Fitting a minibinder to a charged helical surface

The site on this DUF924 domain-containing protein from Vibrionaceae poses a problem of mixed chemistry. Its helices display aromatic rings and a leucine among glutamates, aspartate and arginines. A binder has to cover the oily parts without leaving the charged ones cut off from both water and a partner.

The target sequence is: MDYIEVLDFWFGDAEVPSPNEEVKALWFESADNADNTIRDRFLPHVSMAGEGKLSQWLSSPEGALAHIILLDQFSRNIYRGLSAAFRYDDFALALCKRGMASAQDMQLAPVQRAFFYMPLQHSEYLEDQEESLFRFSQLCDEVAENEEAGLFENFYRHARSHYDVVKRFGRFPHRNAALGRLSTEDELQWLADGGARFKQ

The starting design, an 86-residue minibinder, is: GESDEEAEEREMKRERLETFIELLHKKIAKTKALIKKYGALVAAGPKGVSAAQAADQKLLYKNYKKSLPLVKKRLKNAKKELKKYQ

Structure prediction before any mutation:
């Protein structure tokens, strides 16, 4: 089982930093056929990652990234609408923080780093949300002169949207139903008024 | 002239840079506090901690000391970039 298979799927077969439009659609648009493809191909990978059976992937920046993508991204595709979509968020967050402490992230291309940092954006802790904004702002700064600067401004806007929700509510109200959490009246009102559900 | 879309894009970049500068100030303050914390732990020696813990404390101290000037440089650069939108 090889982490390159995960990266080839998620980023395409091109060298980052120029993902094609199909790859961008995979990242930013919900699609039932993408979810089905990920489930059919990668459910065993996600299961093994969640059970700690892919720990040797963590020795390289690319392996650590692939492991994070399985836990943080593919779980959301496979288990959309279920609590299992969030089951591995704490593990993915720990791997993100471990990789940042050892500078694994800095050995990756900017677009790969965006997904390395996504677990911060999915945390319900405000401190992690602040780190998310910092990291996505840093990426925008680093790529300001590149043709893909608009892509990273878009990543930042998503990071800001997540931050705003956690700052307001202390958690993500869109997860309440799946997690069996009672929503407050303010959260229910916000959801009914079209509050962000982040494709979940 | 500048279109409505271009004006909106400029404003979004300005707001992002202002937020980034705020977060850089917070990061500098946090890094200084961590340098102080781990500097004191390293100076106290390995008393009451394992050899692995002592090694981790030294590594964190060294890494935070190295990172502080880099974060300060990013702050200087972000402030310079923000001037383009004033």
């Amino acid at each position: 089982m090889d982490y390159i298979e995960v990266l080839d799927f998620w980023f395409g077969d091109a060298e980052v930093p120029s993902p094609n439009e199909e790859v961008k659609a995979l990242w930013f648009e919900s699609a039932d056929n993408a979810d089905n493809t990920i489930r059919d191909r990668f459910l065993p990978h996600v299961s093994m990652a969640g059970e700690g059976k892919l720990s040797q992937w963590l020795s390289s920046p690319e392996g650590a990234l692939a492991h994070i993508i399985l836990l943080d991204q593919f779980s959301r595709n496979i288990y959309r609408g279920l609590s299992a979509a969030f089951r591995y968020d704490d593990f993915a967050l720990a791997l993100c923080k471990r990789g940042m402490a050892s500078a694994q992230d800095m050995q990756l291309a900017p677009v790969q780093r965006a997904f390395f940092y996504m677990p911060l954006q999915h945390s319900e802790y405000l401190e992690d949300q602040e780190e998310s904004l910092f990291r996505f702002s840093q990426l925008c700064d680093e790529v300001a002169e590149n043709e893909e600067a608009g892509l990273f401004e878009n990543f930042y806007r998503h990071a800001r949207s997540h931050y705003d929700v956690v700052k307001r509510f202390g958690r993500f109200p869109h997860r309440n139903a799946a997690l069996g959490r009672l929503s407050t009246e303010d959260e229910l009102q916000w959801l009914a008024d079209g509050g962000a559900r982040f494709k979940q | 002239g500048e279109s409505d879309e271009e004006a909106e894009e400029r404003e979004m970049k300005r707001e992002r840079l202002e937020t980034f500068i705020e977060l850089l100030h917070k990061k500098i303050a946090k890094t200084k506090a961590l340098i102080k914390k781990y500097g004191a732990l390293v100076a106290a020696g390995p008393k009451g901690v394992s050899a692995a813990q002592a090694a981790d404390q030294k590594l964190l101290y060294k890494n935070y000391k190295k990172s502080l000037p880099l974060v300060k440089k990013r702050l200087k650069n972000a402030k310079k970039e923000l001037k383009k939108y004033q």

All structures and changes in binding described here are computed, and none is measured.

In the starting model, the binder's first helix lays Phe20, Leu23 and Leu24 against the target's Phe134. To one side, binder Arg16 rests on target Cys140 and Tyr156 and forms a salt bridge with Glu153. To the other, binder Lys26, Lys27 and Lys30 pair with target Glu130, Glu131 and Glu127, respectively. Each trial makes one or more replacements in the best design so far, the incumbent, and is judged against it.

In trial 1, R16N and K27Q, when placed in the incumbent, shift predicted binding unfavorably. Both remove a positive charge that pairs with a target glutamate, Glu153 for Arg16 and Glu131 for Lys27. Those losses may be the cause, but the variant cannot be placed reliably on the target, and the two effects cannot be separated.

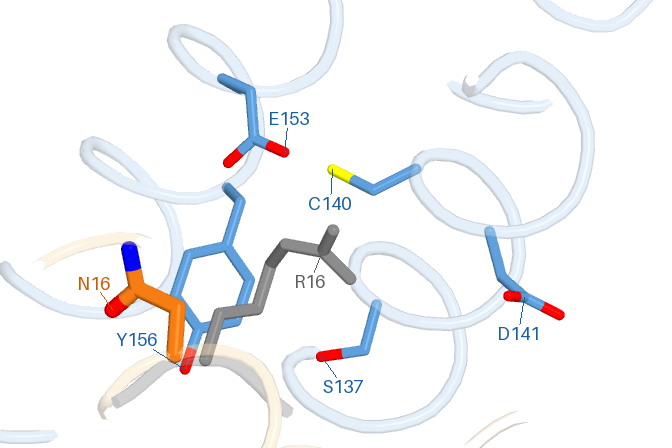
R16N on the incumbent's pose, with the old side chain gray, the new one orange, and target residues including Cys140, Glu153 and Tyr156 blue. Each close-up shows one of several predicted models, with close polar atoms joined by dashes; the discussion ignores those that don't recur across predictions.

The R16W variant of trial 2 is expected to bind less tightly than the incumbent. Arginine offers the target a flexible stem for packing and a charged tip for Glu153. Tryptophan is rigid and neutral, and with it the model finds no convincing arrangement. Bulk alone seems a poor substitute.

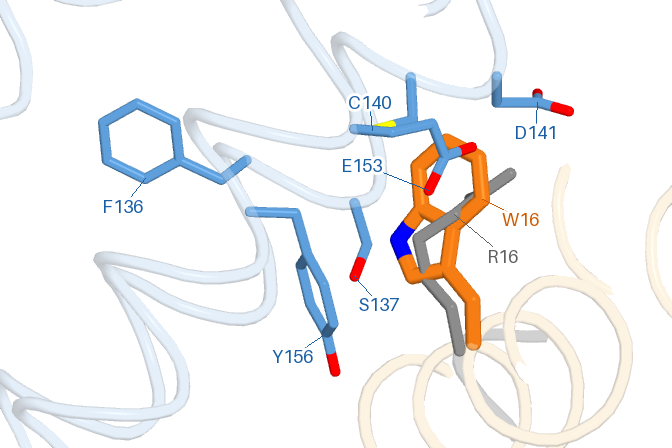
R16W laid onto the incumbent's pose, near target Cys140, Asp141, Glu153 and Tyr156.

In trial 3, the L23M replacement compromises predicted affinity. The binder's Leu23 nestles against target Glu130, Leu133 and Phe134, while the methionine variant has no dependable pose. Both side chains are hydrophobic, so leucine's compact, branched shape may matter as much as its oiliness.

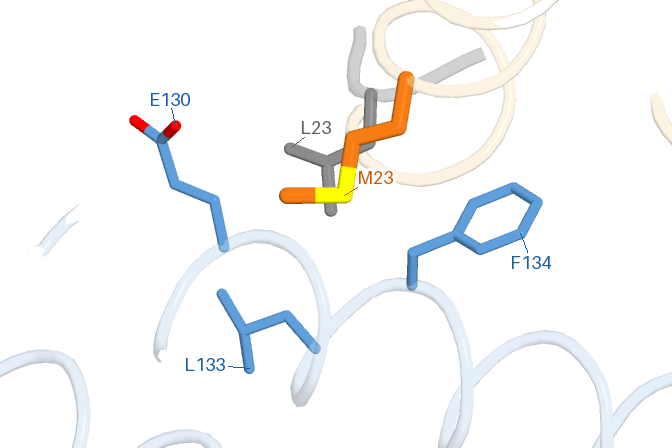
L23M beside target Glu130, Leu133 and Phe134.

Swapping in K30R for trial 4 is predicted to leave an about equally good binder. The lysine's salt bridge to target Glu127 dwindles to a glancing contact with arginine, while binder Arg16 picks up target Ser137 and Asp141. Gains and losses may cancel, and the incumbent keeps Lys30.

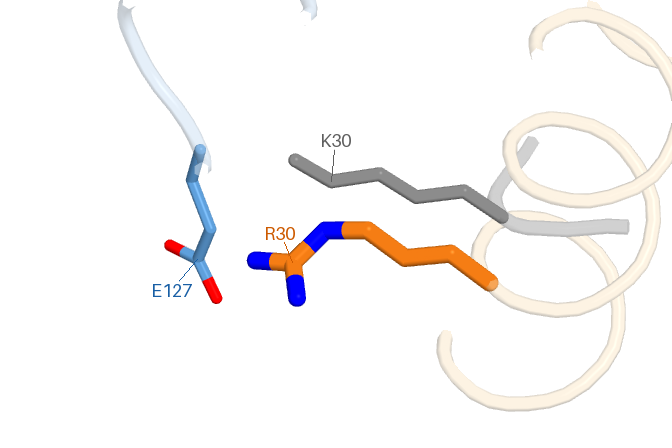
K30R beside target Glu127.

Trial 5 compares L23Q with the incumbent, and the computed outcome is negative for binding. Glutamine brings a polar amide to where leucine meets the target's Leu133 and Phe134. Taking that amide out of water is probably costly, though the variant's placement is too uncertain to show it.

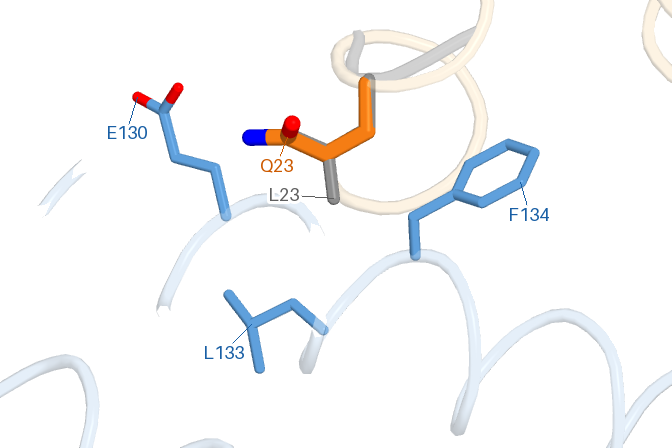
L23Q overlaid on the incumbent's pose, with target Glu130, Leu133 and Phe134.

Trial 6 changes the binder by N63Q, with essentially no net effect on predicted binding. Asn63, on the binder's second helix, only grazes target Ala101, and glutamine makes no lasting contact. There appears to be little to lose here in this design, and the starting sequence remains the incumbent.

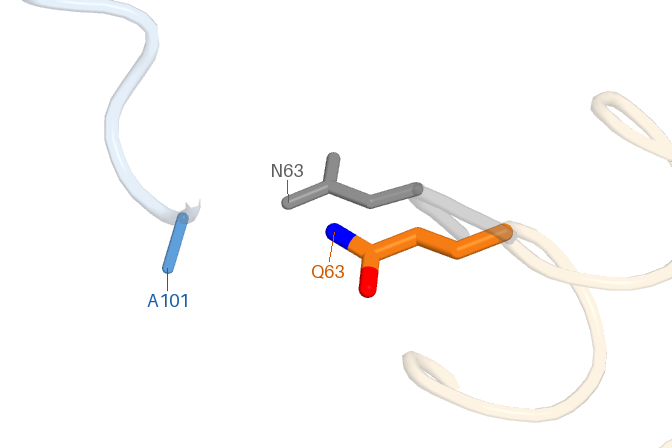
N63Q near target Ala101.

In trial 7, placing L24S in the incumbent shifts predicted binding favorably, and by a wide margin. Leucine leans on target Phe134, whereas the small serine hardly reaches it, so the local contacts do not explain the gain. Farther along the helix, binder Glu15 pairs with target Arg160, and binder Arg16 gives up its bridge to Glu153 while hydrogen bonding to the side chain and backbone of target Ser137. Perhaps removing bulk lets the helix settle more comfortably. Ser24 is carried forward.

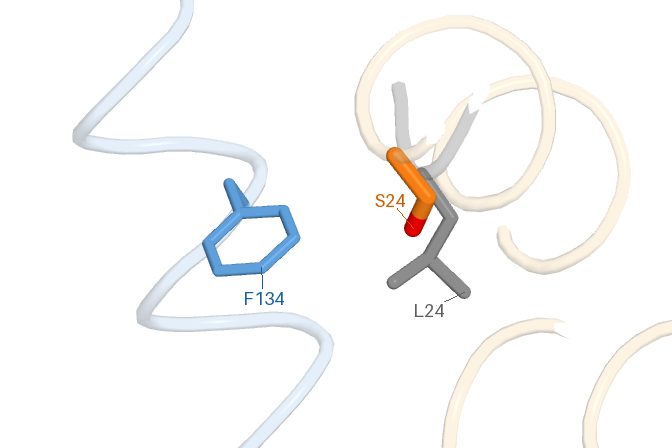
L24S next to target Phe134.

The K27Q variant of trial 8 should, by prediction, bind less tightly than the new incumbent. Glutamine preserves the packing against target Phe134 but loses the salt bridge to Glu131. It also removes a positive charge from beside target Arg135, a relief that apparently does not cover the loss.

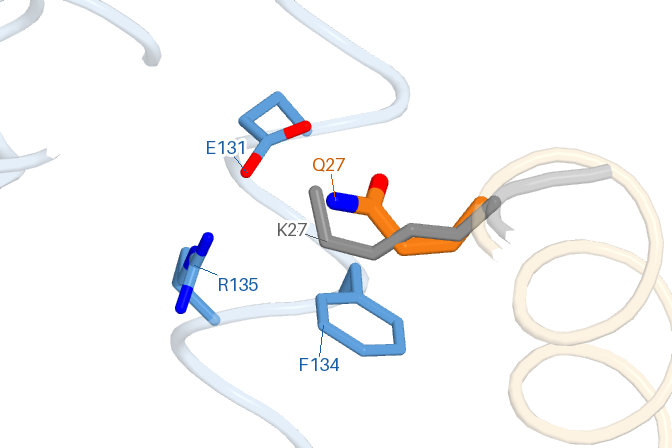
K27Q among target Glu131, Phe134 and Arg135.

In trial 9, R16V and S24W together severely compromise predicted affinity. The incumbent's Arg16 hydrogen bonds to target Ser137 and pairs with Asp141, neither of which a valine side chain can do. Tryptophan meanwhile returns bulk to the spot beside target Phe134. Either could be damaging, and no trustworthy pose emerges to suggest which.

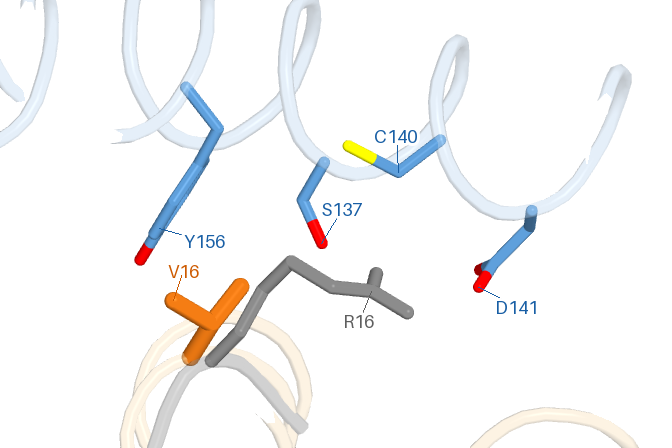
R16V superimposed on the incumbent's pose, with target Ser137, Cys140, Asp141 and Tyr156.

Swapping in L23Y for trial 10 is expected to leave a far weaker binder. Tyrosine still lies against target Glu130 but loses leucine's contacts with Leu133 and Phe134. The long, flat ring seems unable to use the hydrophobic niche that leucine occupies.

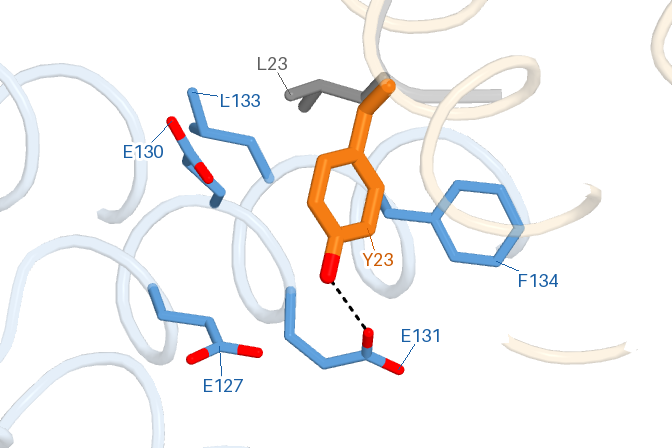
L23Y with target residues including Glu130, Leu133 and Phe134.

Trial 11 sets N63W against the incumbent, and the computed result is negative for binding. In this incumbent, Asn63 donates a hydrogen bond to the backbone of target Ala101. Tryptophan exchanges that for packing against Met100 and Ala101, while binder Leu23 loses touch with target Phe134. The added surface may not repay a lost hydrogen bond and a disturbed center.

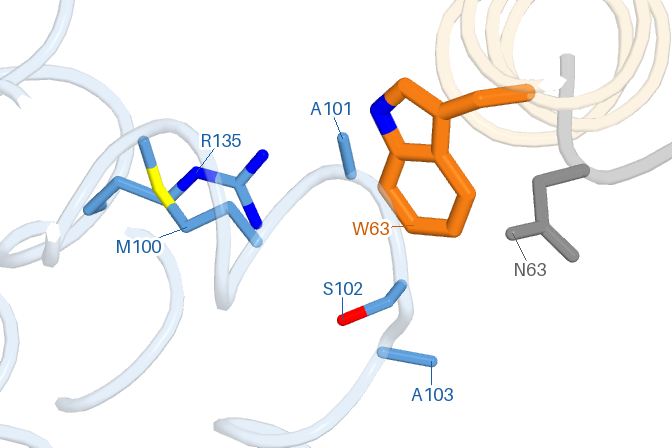
N63W near target Met100, Ala101, Ser102, Ala103 and Arg135.

Trial 12 changes the binder by R74W, and what follows is a large enhancement of predicted binding. Arg74, on the second helix, lies against target Gln138 and forms a salt bridge with Glu142. Tryptophan gives up the bridge, keeps Gln138 and reaches target Met106 and Phe134. Binder Asn63 also gains contact with target Ser102.

An exposed salt bridge often earns little, because water already satisfies both charges. Covering a methionine and a phenylalanine with a broad indole ring plausibly earns more. Trp74 joins Ser24 in the incumbent.

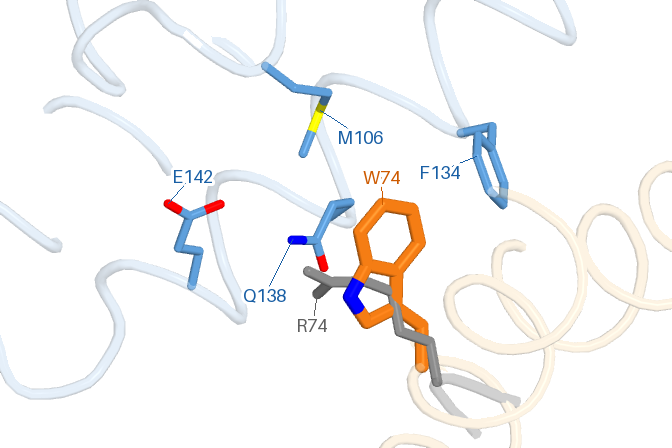
R74W with target Met106, Phe134, Gln138 and Glu142.

In trial 13, R16W and L59N, placed together in the incumbent, shift predicted binding sharply for the worse. They remove the arginine that engages target Ser137 and Asp141, and a second-helix leucine that rests on target Ser102. The resulting complex is too uncertain to read. R16W is unfavorable alone in trial 2, which makes it a suspect, but the share due to L59N is unknown.

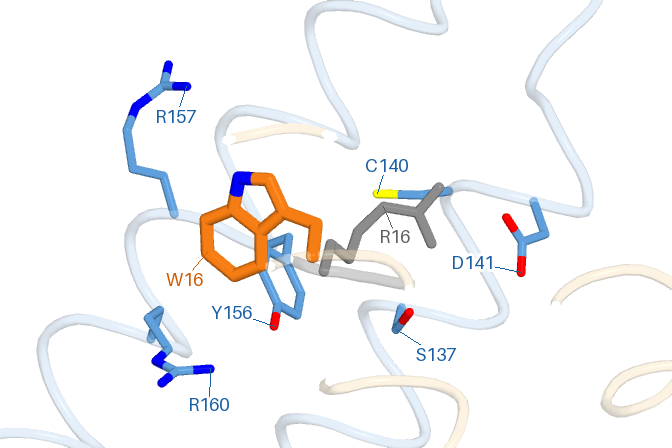
R16W laid onto the incumbent's pose, among target residues including Ser137, Asp141, Tyr156 and Arg160.

The variant with F20Y and V42I, trial 14, is expected to bind less tightly than the incumbent. Tyrosine touches the same target residues as phenylalanine, namely Phe134, Ser137 and Gln138, and binder position 42 has no persistent target contact either way. The contacts leave the decline unexplained. A partly buried hydroxyl is one possibility, and an effect of isoleucine on the binder's own helix is another.

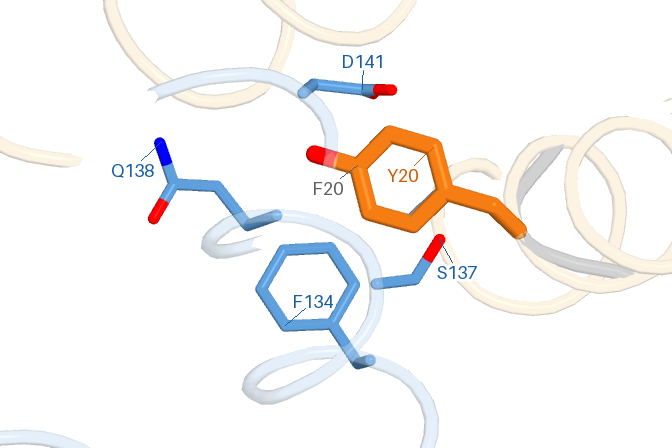
F20Y against target Phe134, Ser137, Gln138 and Asp141.

In trial 15, the K13E and R16L replacements greatly compromise modelled affinity. Binder Lys13 pairs with target Glu153, so reversing its charge could turn attraction into repulsion. Leucine at 16 can imitate arginine's hydrocarbon stem but not its bonds to target Ser137 and Asp141. No reliable pose results, and neither replacement can be singled out.

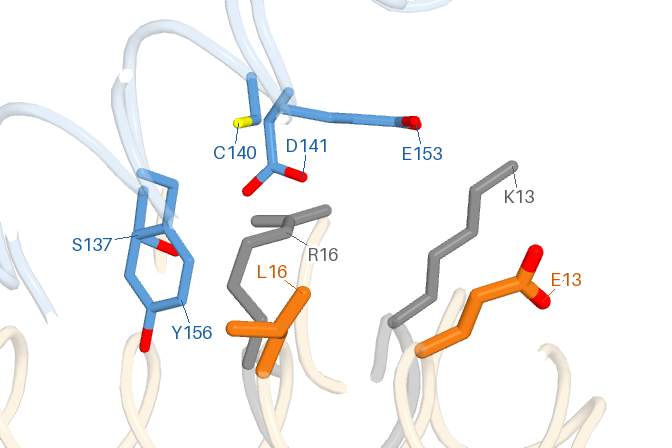
R16L and K13E on the incumbent's pose, with target Ser137, Cys140, Asp141, Glu153 and Tyr156.

Swapping in L23R for trial 16 leaves a much weaker binder in the prediction. Locally the arginine looks productive: it loses target Leu133 but touches Phe134, hydrogen bonds to the backbone of Glu130 and pairs with Glu131. The binder shifts, however. Its Lys26 and Lys27 lose their bridges to those same glutamates, and its Arg16 leaves target Cys140. The new contacts seem to come at the expense of the surrounding interface.

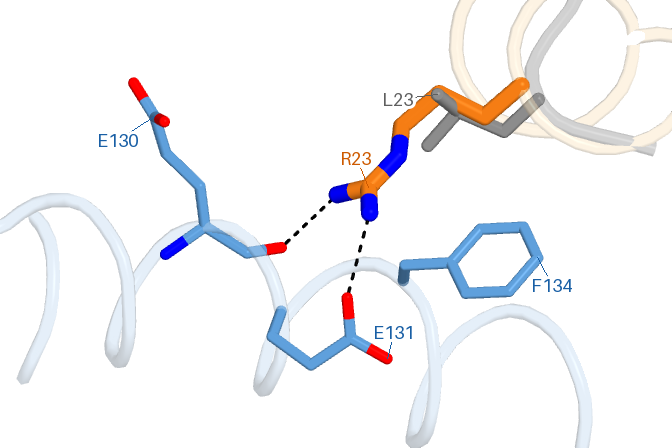
L23R with the earlier binder laid onto the new pose, beside target Glu130, Glu131 and Phe134.

Trial 17 weighs L23P and K27M against the incumbent, and the computed outcome is strongly negative for binding. Proline only brushes target Glu130 and Phe134, where leucine fits closely, and it tends to distort helices. Methionine at 27 lies against target Glu131 and Phe134 but cannot keep lysine's salt bridge. Binder Trp74 also slips off target Met106. Both replacements may contribute.

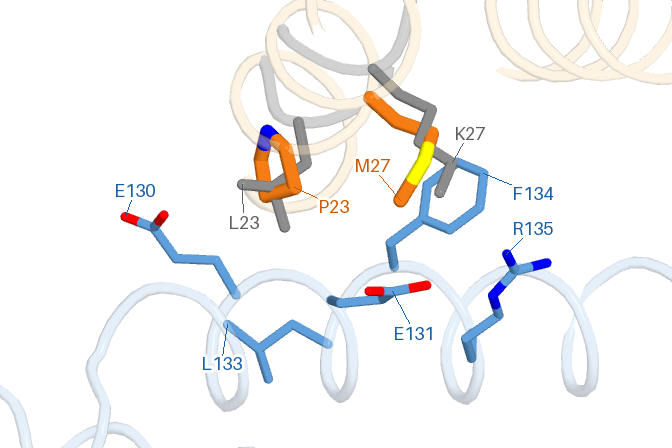
K27M and L23P with target Glu130, Glu131, Leu133, Phe134 and Arg135.

Trial 18 changes the binder by M12F and K27Q, and the predicted consequence is enhanced binding. Met12, early in the first helix, scarcely meets target Arg157, whereas phenylalanine settles against Glu153, Tyr156 and Arg157. Gln27 again keeps target Phe134 and loses Glu131, but this time binder Lys30 takes up that glutamate. Binder Glu9 also pairs with target Arg157, although it comes close to the like charge of Glu153.

Since K27Q alone is unfavorable in an earlier incumbent, the new ring is the likelier source of the gain. That remains an inference, because M12F is never tried alone. Both replacements are kept.

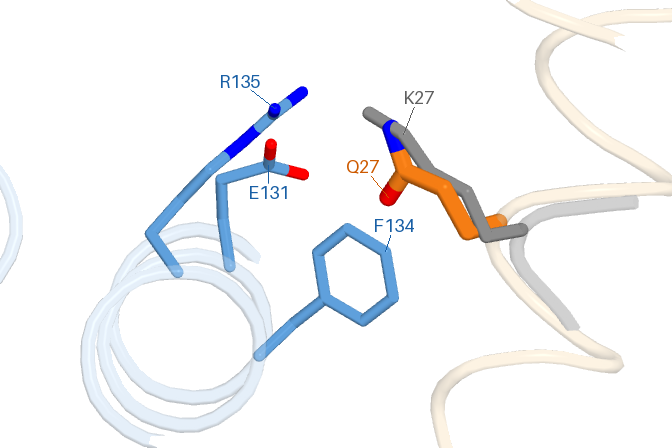
K27Q beside target Glu131, Phe134 and Arg135.

The best design overall carries M12F, L24S, K27Q and R74W. It is predicted to bind far better than the start, and its interface is modelled with confidence.

Its sequence is: GESDEEAEEREFKRERLETFIELSHKQIAKTKALIKKYGALVAAGPKGVSAAQAADQKLLYKNYKKSLPLVKKWLKNAKKELKKYQ

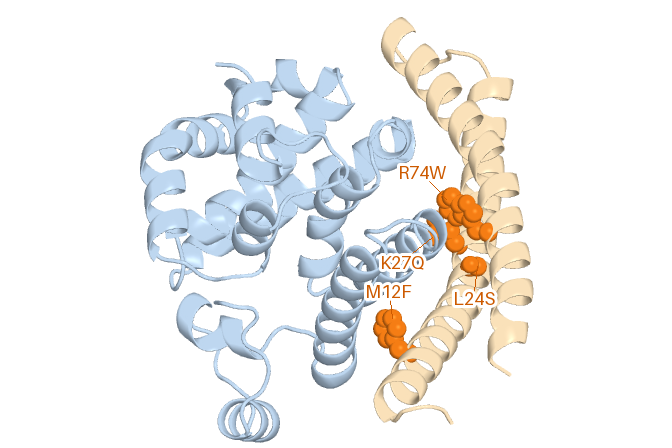
The whole final complex, with the target pale blue, the binder pale orange and the side chains that differ from the start as orange spheres.

The predictions favor a binder that surrounds the target's Phe134 with well-fitted hydrophobic side chains: Phe20 and Leu23 from the first helix, and Val71 and Trp74 from the second. Size has to suit each position. Leucine outperforms every alternative tried at 23, tryptophan does much better than arginine at 74, and a small serine does much better than leucine at 24. Toward the target's Tyr156, the models favor arginine at binder position 16, which combines packing with bonds to target Ser137 and Asp141, and probably an aromatic ring at 12.

Around that center, the favored design matches polar groups. Binder Lys26 and Lys30 meet target Glu130 and Glu131, while binder Glu9, Thr19 and Asp56 meet target Arg157, Arg160 and Arg98. The amide of binder Asn63 bonds to the target backbone at Ala101 and Ser102. The predictions argue against replacing Arg16 or Leu23, putting a bulky ring at 63, or leaving the target's Glu131 without a positive partner.